# Reading a Two-Helix Binder, One Replacement at a Time

The target is the nucleoid-associated protein A3F80_04580 from an unclassified Candidatus Melainabacteria; the sequence shown may be a single domain of it. The binder is a 79-residue minibinder. All structures here are computed, and every effect is read from a structure prediction model's view of the interface, not from a measurement.

Target sequence: MDIQKMLKEAQELQKSLMQAQTELGKVDVKGVSGNGLVEVLMTAHGEVKDLKIKKEAVDPNDVETLEDLILSAFRDASGKALAVSQEKLGKLTGGRGLPPL

Starting design: SLPEEADAILDQIEEFVVKNNLQRLREIKEKIEAAPKGSLGYRVAENQYKFLKAQFKPYKEEVFDLIREMREELRKERQ

Computed backbone of the complex, before any changes:
């Protein structure tokens, strides 16, 4: 591979990584548990934006169930974020021999 | 020169990945270490760490390997 071709490939890799970072920060996912009792909103980057808890999820005599619902909503959100990440990165690389981001 | 320009771009890619991926992993690791074991905060931070590692894994296994290969080719071209 000549140096000019390698420079071009490095520039293309840099552009692809920056584009992927931008796209992941623009996509939101919503994690849900307890049929909507707890919702977590985060970006596909994993930046948490909001947490919503319905009053029906709150029992002062059973805090552990609420904590489990919150954790479950986070797990659901992060699973969706990972799926979006894999989809976006697969589209950008198209399997052309450049690694996915 | 072209080899120096290519090396500079590879340095920028590594810096970009470190800034946007490894630093985030380090920050979450610190939250895990600071949280009481078994607490909700501990469990959420562990989930976030697992997620970020899975998201970062292709970068580590593919992007850094590609950069290493490109630097080796640049070294051969200078010789």
């Amino acid at each position: 591979m000549d140096i000019q071709k390698m420079l071009k490939e490095a520039q293309e890799l840099q552009k692809s990584l920056m584009q992927a970072q931008t796209e992941l920060g623009k996509v939101d996912v919503k994690g849900v548990s307890g049929n909507g009792l707890v919702e977590v909103l985060m970006t596909a980057h994993g930046e948490v934006k909001d947490l919503k808890i319905k009053k029906e999820a709150v029992d002062p005599n059973d805090v552990e169930t609420l904590e489990d619902l919150i954790l479950s909503a986070f797990r659901d959100a992060s699973g969706k974020a990972l799926a979006v990440s894999q989809e976006k990165l697969g589209k950008l690389t198209g399997g052309r021999g450049l690694p996915p981001l | 020169s072209l080899p120096e320009e290519a090396d500079a771009i590879l340095d920028q890619i590594e810096e970009f990945v470190v800034k946007n991926n490894l630093q985030r992993l380090r920050e979450i690791k610190e939250k895990i270490e600071a949280a009481p074991k078994g607490s909700l905060g501990y469990r959420v931070a562990e989930n976030q760490y697992k997620f970020l590692k899975a998201q970062f894994k292709p970068y580590k296994e593919e992007v850094f390997d590609l950069i290493r290969e490109m630097r080796e080719e640049l070294r051969k071209e200078r010789q």

Two binder helices carry the contacts. The first lies along the target's N-terminal helix, where binder Ile9, Ile13 and Phe16 meet a stretch from target Ala10 to Gln21. The second is longer. Its early part, with Leu40 and Arg43, faces target Glu67 to Leu71; its middle, around Phe51, covers target His45, Gly46, Ser78, Ala81 and Leu82; its end returns to target Met6 and Ile3. Binder Arg24 and Gln55 add hydrogen bonds to the target's backbone at His45 and Ala44.

Each trial changes the running best, which at first is this starting design.

## Trial 1

Is it true, as a colleague thinks, that the variant with Leu52 to Glu and Tyr59 to Glu binds the target more poorly than the running best?

Result: Yes, the colleague is right: predicted binding is far weaker, and the starting design stays the running best. Both residues are on the second helix. Leu52 only grazes target His45, while Tyr59 rests against target Leu17; neither glutamate keeps a steady contact. A likely factor is that a charged side chain is a poor partner for Leu17, though the pair is not separated.

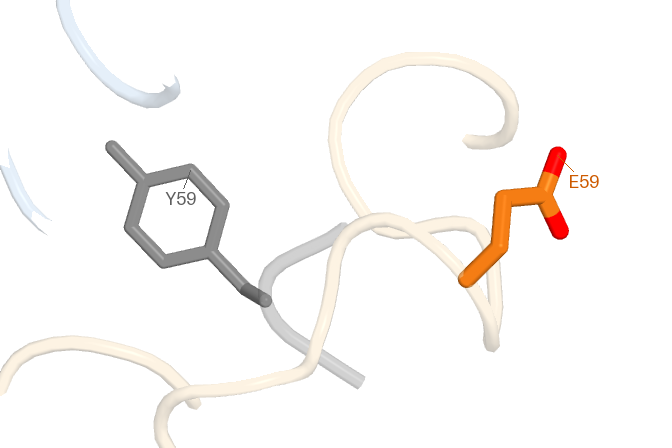
Close-up of Tyr59 to Glu, with the old side chain in gray and the new one in orange; no target residue, which would be blue, is close enough to be drawn. In every panel, a dashed line is a polar contact in that particular model; the discussion ignores those that don't recur across predictions.

## Trial 2

The plan is to introduce Leu40 to Phe and Pro58 to Ile. What happens to binding?

Result: Predicted binding increases, and this double variant becomes the running best. On the second helix, Phe40 keeps Leu40's contacts with target Glu67 and Ile70 and adds Leu71. Pro58 has no steady contact, whereas Ile58 reaches target Ser85, Gln86 and Leu89. Nearby, Tyr59 gains hydrogen bonds to target Gln21 and His45, and Glu62 gains one to Gln86. The added nonpolar surface probably helps, but the two shares can't be told apart.

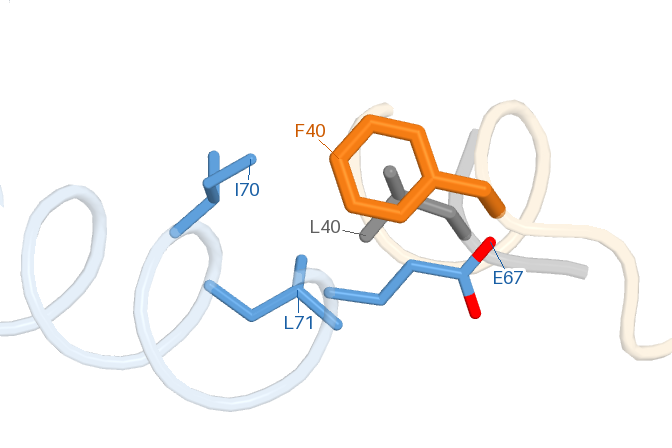
Close-up of Leu40 to Phe, with target Glu67, Ile70 and Leu71.

## Trial 3

Is the combination of Ile9 to Val and Phe51 to Trp likely to hurt the interaction with the target?

Result: Yes, it likely does; the predicted interface is worse, and the running best is unchanged. Val9, on the first helix, keeps Ile9's contacts with target Ala10, Gln11 and Gln14. Trp51 keeps all of Phe51's and adds a hydrogen bond to the backbone of Ser78. Elsewhere, Gln55 loses its hydrogen bond to the backbone of target Ala44. The larger tryptophan may crowd its surroundings, but the contacts don't settle it.

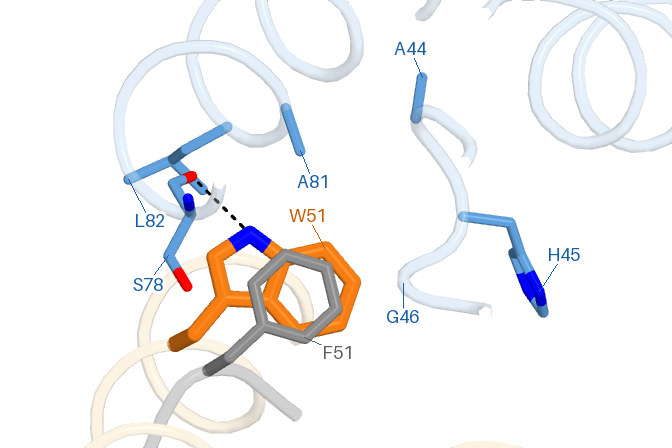
Close-up of Phe51 to Trp, with target Ala44, His45, Gly46, Ser78, Ala81 and Leu82.

## Trial 4

Do Leu10 to Trp and Phe51 to Leu compromise binding relative to the running best?

Result: Yes, predicted binding is compromised, and the running best stands. Trp10, on the first helix, touches target Ala10 just as Leu10 does. Leu51 keeps target Ser78, Ala81 and Leu82 but gives up His45 and Gly46, and Tyr59 loses its hydrogen bond to His45. A smaller side chain without an aromatic ring plausibly covers this patch less well, although Trp10 could also contribute.

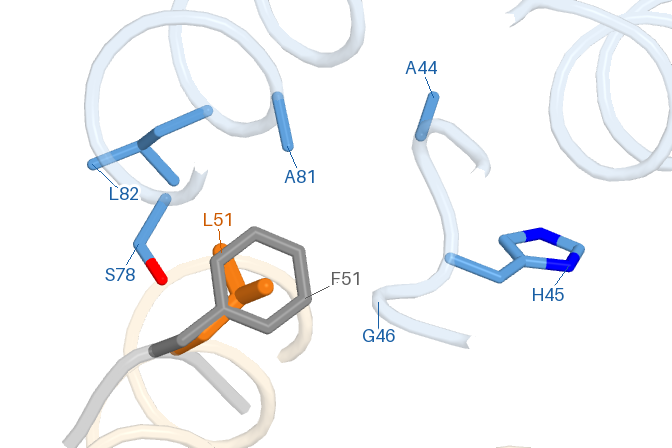
Close-up of Phe51 to Leu, with target Ala44, His45, Gly46, Ser78, Ala81 and Leu82.

## Trial 5

With Ala54 to Gln and Glu77 to Lys, is binding to the target tightened or loosened?

Result: Seemingly neither; the prediction is about level, and the running best is kept. Both residues are on the second helix. Gln54 still meets target Leu82, as Ala54 does, and Lys77 still meets target Ile3 and Met6, as Glu77 does. Since those contacts survive a reversal of charge, charge at position 77 seems to matter little here.

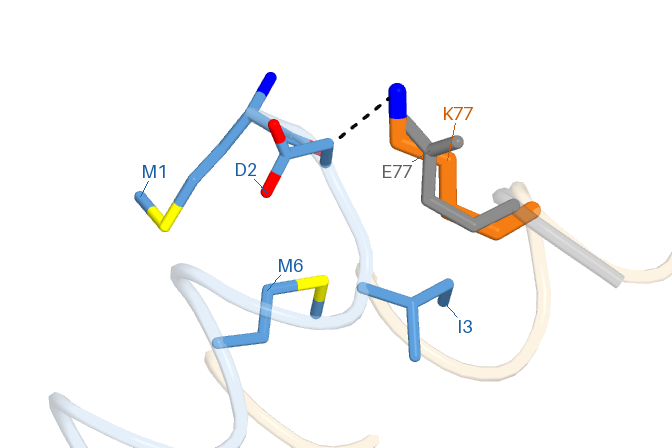
Close-up of Glu77 to Lys, with target Met1, Asp2, Ile3 and Met6.

## Trial 6

Is it true, as a colleague suspects, that replacing Arg24 with Leu and Val44 with Thr gives a poorer binder than the running best?

Result: Yes, the suspicion agrees with the prediction: binding is weaker, and the running best remains. Arg24, at the far end of the first helix, contacts target His45 and hydrogen-bonds to its backbone; Leu24 does neither. Thr44 makes only slight contact with target Leu71 and Phe74. The salt bridge from Arg43 to target Asp68 also goes. Leucine cannot replace arginine's polar contact, which may be part of the cost.

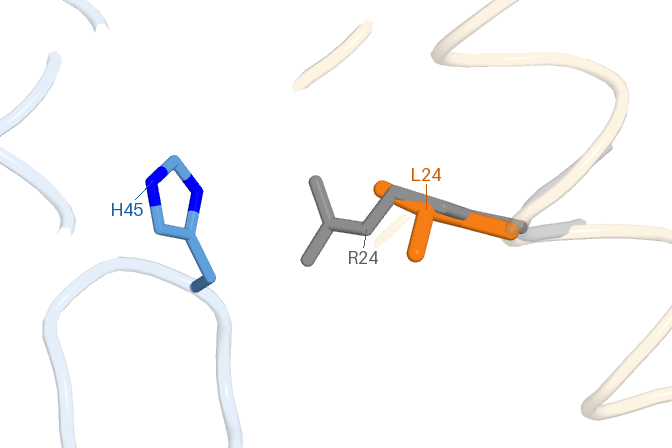
Close-up of Arg24 to Leu, with target His45.

## Trial 7

Suppose Leu10 to Ile, Phe16 to Glu and Tyr59 to Gln are introduced together. What happens to binding?

Result: Predicted binding decreases, leaving the running best in place. Phe16, on the first helix, sits against target Leu17, Met18 and Gln21; Glu16 holds none of them. Gln59 keeps target Leu89 but loses Leu17 and the hydrogen bonds to Gln21 and His45. Ile10 hardly meets Ala10. Losing two aromatic side chains from a largely nonpolar area is a reasonable explanation, with the shares unknown.

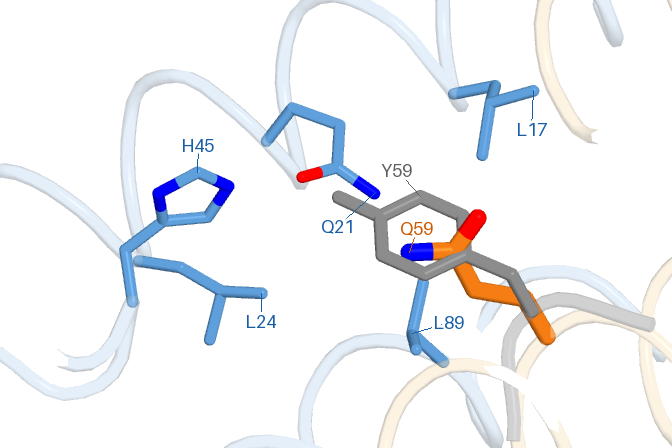
Close-up of Tyr59 to Gln, with target Leu17, Gln21, Leu24, His45 and Leu89.

## Trial 8

Are Phe40 to Leu, Phe51 to Val and Ala54 to Phe, taken together, likely to hurt the interaction?

Result: Yes, and by a large margin in the prediction; the running best is untouched. Leu40 retains only a faint contact with target Ile70, and Val51 loses Ala81. Phe54 keeps Leu82 and gains target Leu101. Arg24's hydrogen bond to the His45 backbone and Arg43's salt bridge to Asp68 both vanish. The smaller side chains at 40 and 51 probably leave target surface uncovered, which the gain at 54 does not offset.

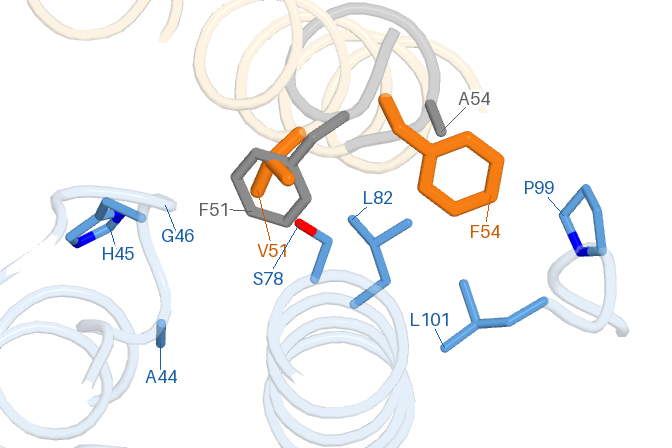
Close-up of Phe51 to Val and Ala54 to Phe, with target Ala44, His45, Gly46, Ser78, Leu82, Pro99 and Leu101.

## Trial 9

Does pairing Glu5 to Lys with Phe51 to Trp compromise binding relative to the running best?

Result: Yes, the model expects weaker binding, so the running best holds. Lys5, on the first helix, brushes target Leu7 much as Glu5 does. Trp51 again keeps Phe51's contacts and adds the hydrogen bond to the Ser78 backbone. Again Gln55 loses its bond to the Ala44 backbone, and Tyr59 loses His45. Tryptophan's extra size may disturb these neighbors, but that remains an inference.

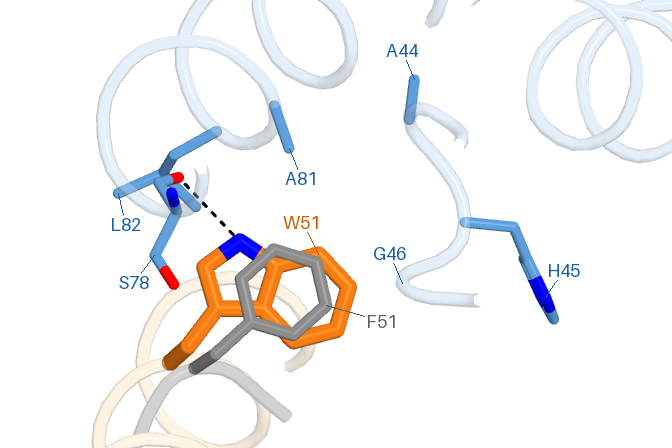
Close-up of Phe51 to Trp, with target Ala44, His45, Gly46, Ser78, Ala81 and Leu82.

## Trial 10

With Val44 to Leu, Asn47 to Ala and Glu73 to Met, is binding tightened or loosened?

Result: Tightened, by the look of the prediction, and this variant becomes the running best. All three are on the second helix. Leu44 keeps target Leu71 and adds Phe74. Ala47 gives up Asn47's contact with Arg75 and hydrogen bond to Ser78, but meets Phe74. Met73 keeps Glu73's contact with Met6 and adds Met1 and Pro99. More nonpolar contact is the likely common thread; no single replacement can claim the gain.

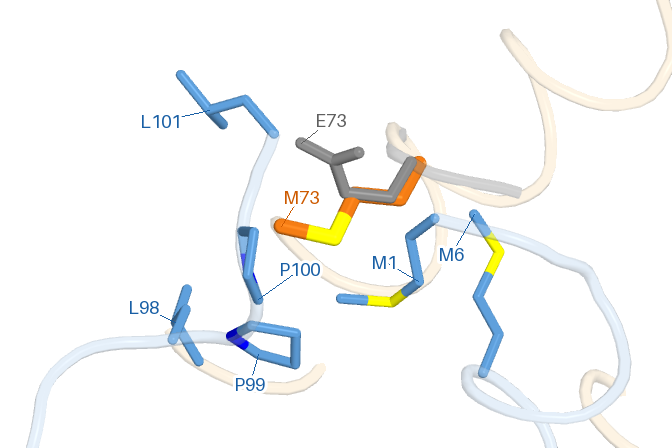
Close-up of Glu73 to Met, with target Met1, Met6, Leu98, Pro99, Pro100 and Leu101.

## Trial 11

A colleague thinks that Leu10 to Arg, Ala47 to Phe and Leu66 to Asp make the binder poorer than the running best. Is that so?

Result: Yes, the colleague's view matches the prediction, and the drop is large; the running best stays. Arg10 loses target Ala10. Phe47 keeps Phe74 and adds Arg75. Asp66, late on the second helix, keeps Thr93 but loses Leu13. Placing charge where leucine meets nonpolar residues is a probable cost, though Phe47's effect is hidden.

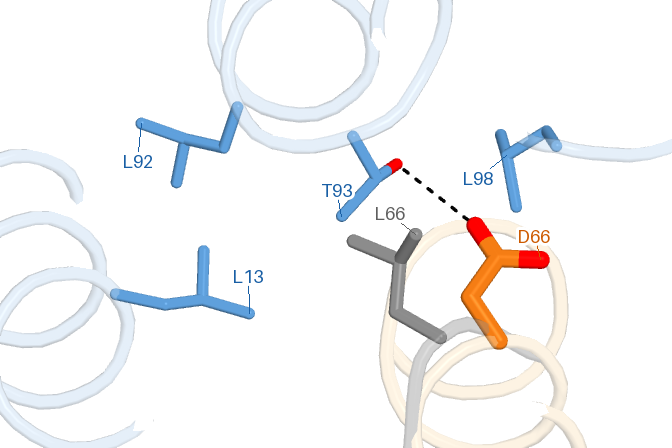
Close-up of Leu66 to Asp, with target Leu13, Leu92, Thr93 and Leu98.

## Trial 12

What happens to binding if Leu2 to Tyr, Val18 to Ile and Gln79 to Ser are introduced?

Result: Binding stays put in the prediction, and the running best is retained. Tyr2, at the start of the first helix, keeps target Ile3 and Gln4 and adds Leu7. Positions 18 and 79 have no steady target contact before or after, so little change from them is unsurprising. The extra contact at Leu7 brings no visible benefit.

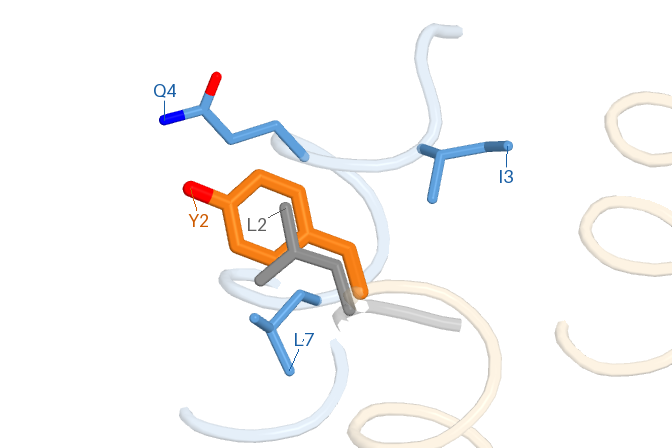
Close-up of Leu2 to Tyr, with target Ile3, Gln4 and Leu7.

## Trial 13

Are Gln55 to Met and Glu62 to Leu likely to hurt the interaction with the target?

Result: Yes, they likely do; predicted binding is weaker, and the running best is unchanged. Gln55 hydrogen-bonds to target Ser85 and the Ala44 backbone. Met55 instead touches Leu82 and Ser85. Leu62 keeps Leu89 and Gly90 but loses Glu62's hydrogen bond to Gln86. Both nonpolar side chains give up polar partners, a plausible reason for the decline.

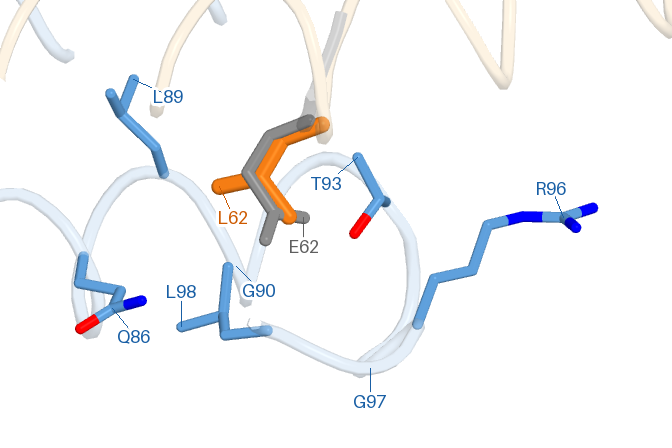
Close-up of Glu62 to Leu, with target Gln86, Leu89, Gly90, Thr93, Arg96, Gly97 and Leu98.

## Trial 14

Do Val17 to Ala, Phe51 to Tyr and Glu77 to Arg compromise binding relative to the running best?

Result: Yes, severely, according to the prediction; the running best stands. Tyr51 gains hydrogen bonds to the backbone of target Ala44 and Gly46 but loses Met42. Arg77 bonds to the Met1 backbone and loses Met6. Ala17 loses a faint touch on Leu17. Arg24 and Tyr59 also lose contacts. The new hydrogen bonds evidently don't compensate, but the contacts don't show which replacement costs most.

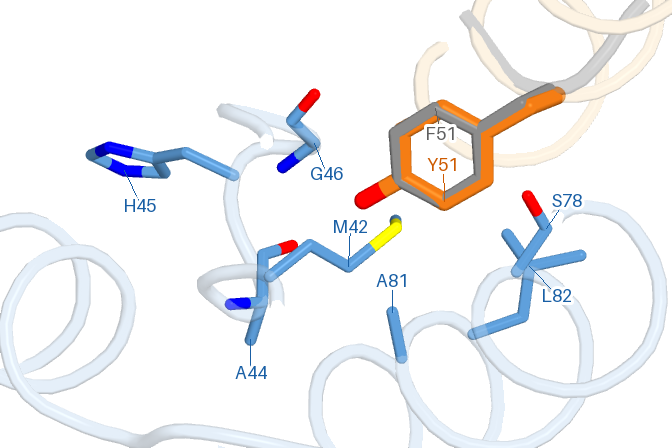
Close-up of Phe51 to Tyr, with target Met42, Ala44, His45, Gly46, Ser78, Ala81 and Leu82.

## Trial 15

With Arg24 to Ala and Glu62 to Gly, is binding tightened or loosened?

Result: Loosened, by the look of the prediction, so the running best is kept. Ala24 has none of Arg24's contacts or hydrogen bonds at target His45. Gly62 loses Gln86, Leu89 and Gly90, with only a slight touch on Thr93. Both replacements remove nearly the whole side chain, which probably explains the loss jointly.

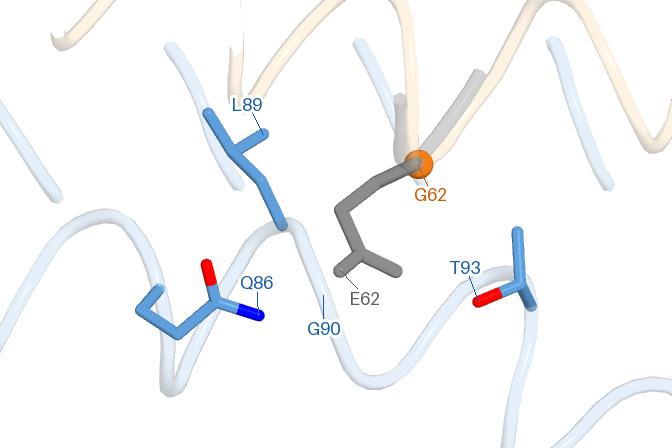
Close-up of Glu62 to Gly, with target Gln86, Leu89, Gly90 and Thr93.

## Trial 16

Is the variant with Phe16 to Asn, Gln48 to Lys and Gln55 to Phe a poorer binder than the running best, as a colleague believes?

Result: Yes, the prediction sides with the colleague, and the running best is unchanged. Asn16 loses target Leu17, Met18 and Gln21. Lys48 still meets Phe74. Phe55 contacts Leu24, His45 and Ser85 but forfeits both of Gln55's hydrogen bonds. A small polar side chain at 16 suits its nonpolar neighbors poorly, which may account for part of the loss.

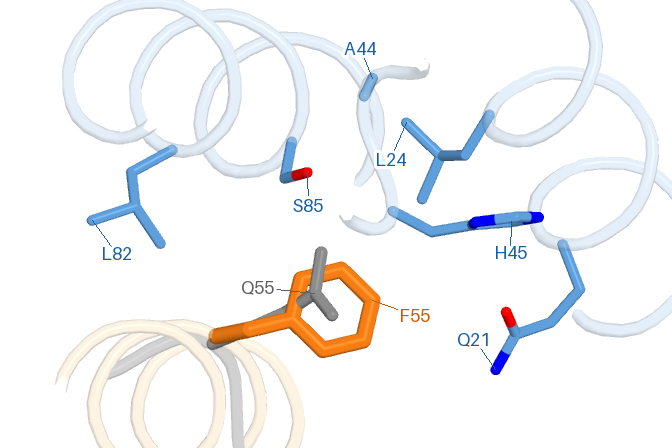
Close-up of Gln55 to Phe, with target Gln21, Leu24, Ala44, His45, Leu82 and Ser85.

## The overall best

The overall best is the variant from Trial 10, carrying Leu40 to Phe, Val44 to Leu, Asn47 to Ala, Pro58 to Ile and Glu73 to Met. It is predicted to bind far better than the starting design, with a confidently modelled interface.

Final design: SLPEEADAILDQIEEFVVKNNLQRLREIKEKIEAAPKGSFGYRLAEAQYKFLKAQFKIYKEEVFDLIREMREMLRKERQ

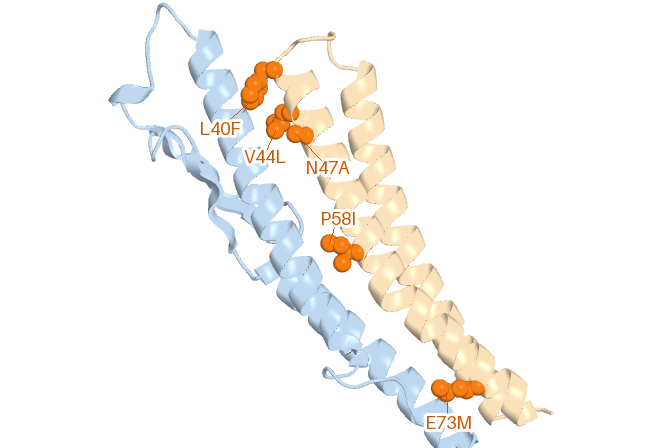
The whole final complex, with the target in pale blue, the binder in pale orange, and the side chains that differ from the start as orange spheres.

## What this target wants from a binder

The predictions favor a long second helix that presents nonpolar side chains to the target. Phe40, Leu44 and Ala47 face Leu71 and Phe74, Ile58 meets Leu82 and Leu89, and Met73 reaches Met1, Met6 and Pro99. These arrive in two groups, so their individual worth is unproven.

Phenylalanine looks best at 51: tryptophan, leucine, valine and tyrosine all appear in weaker variants, though always with other replacements. On the same evidence, the predictions favor aromatic side chains at 16 and 59, where polar or charged substitutes coincide with losses.

Polar groups matter at the edges. Arg24 at His45, Gln55 at Ala44 and Ser85, and Glu62 at Gln86 are worth keeping, since nonpolar or smaller substitutes accompany weaker predictions. Charge at 10 or 66 is best avoided, with the doubt that those two are tried together. Positions 2 and 54 tolerate the polar replacements tried in the two neutral trials, and 77 accepts lysine. A new contact or hydrogen bond alone is no guarantee of a better prediction.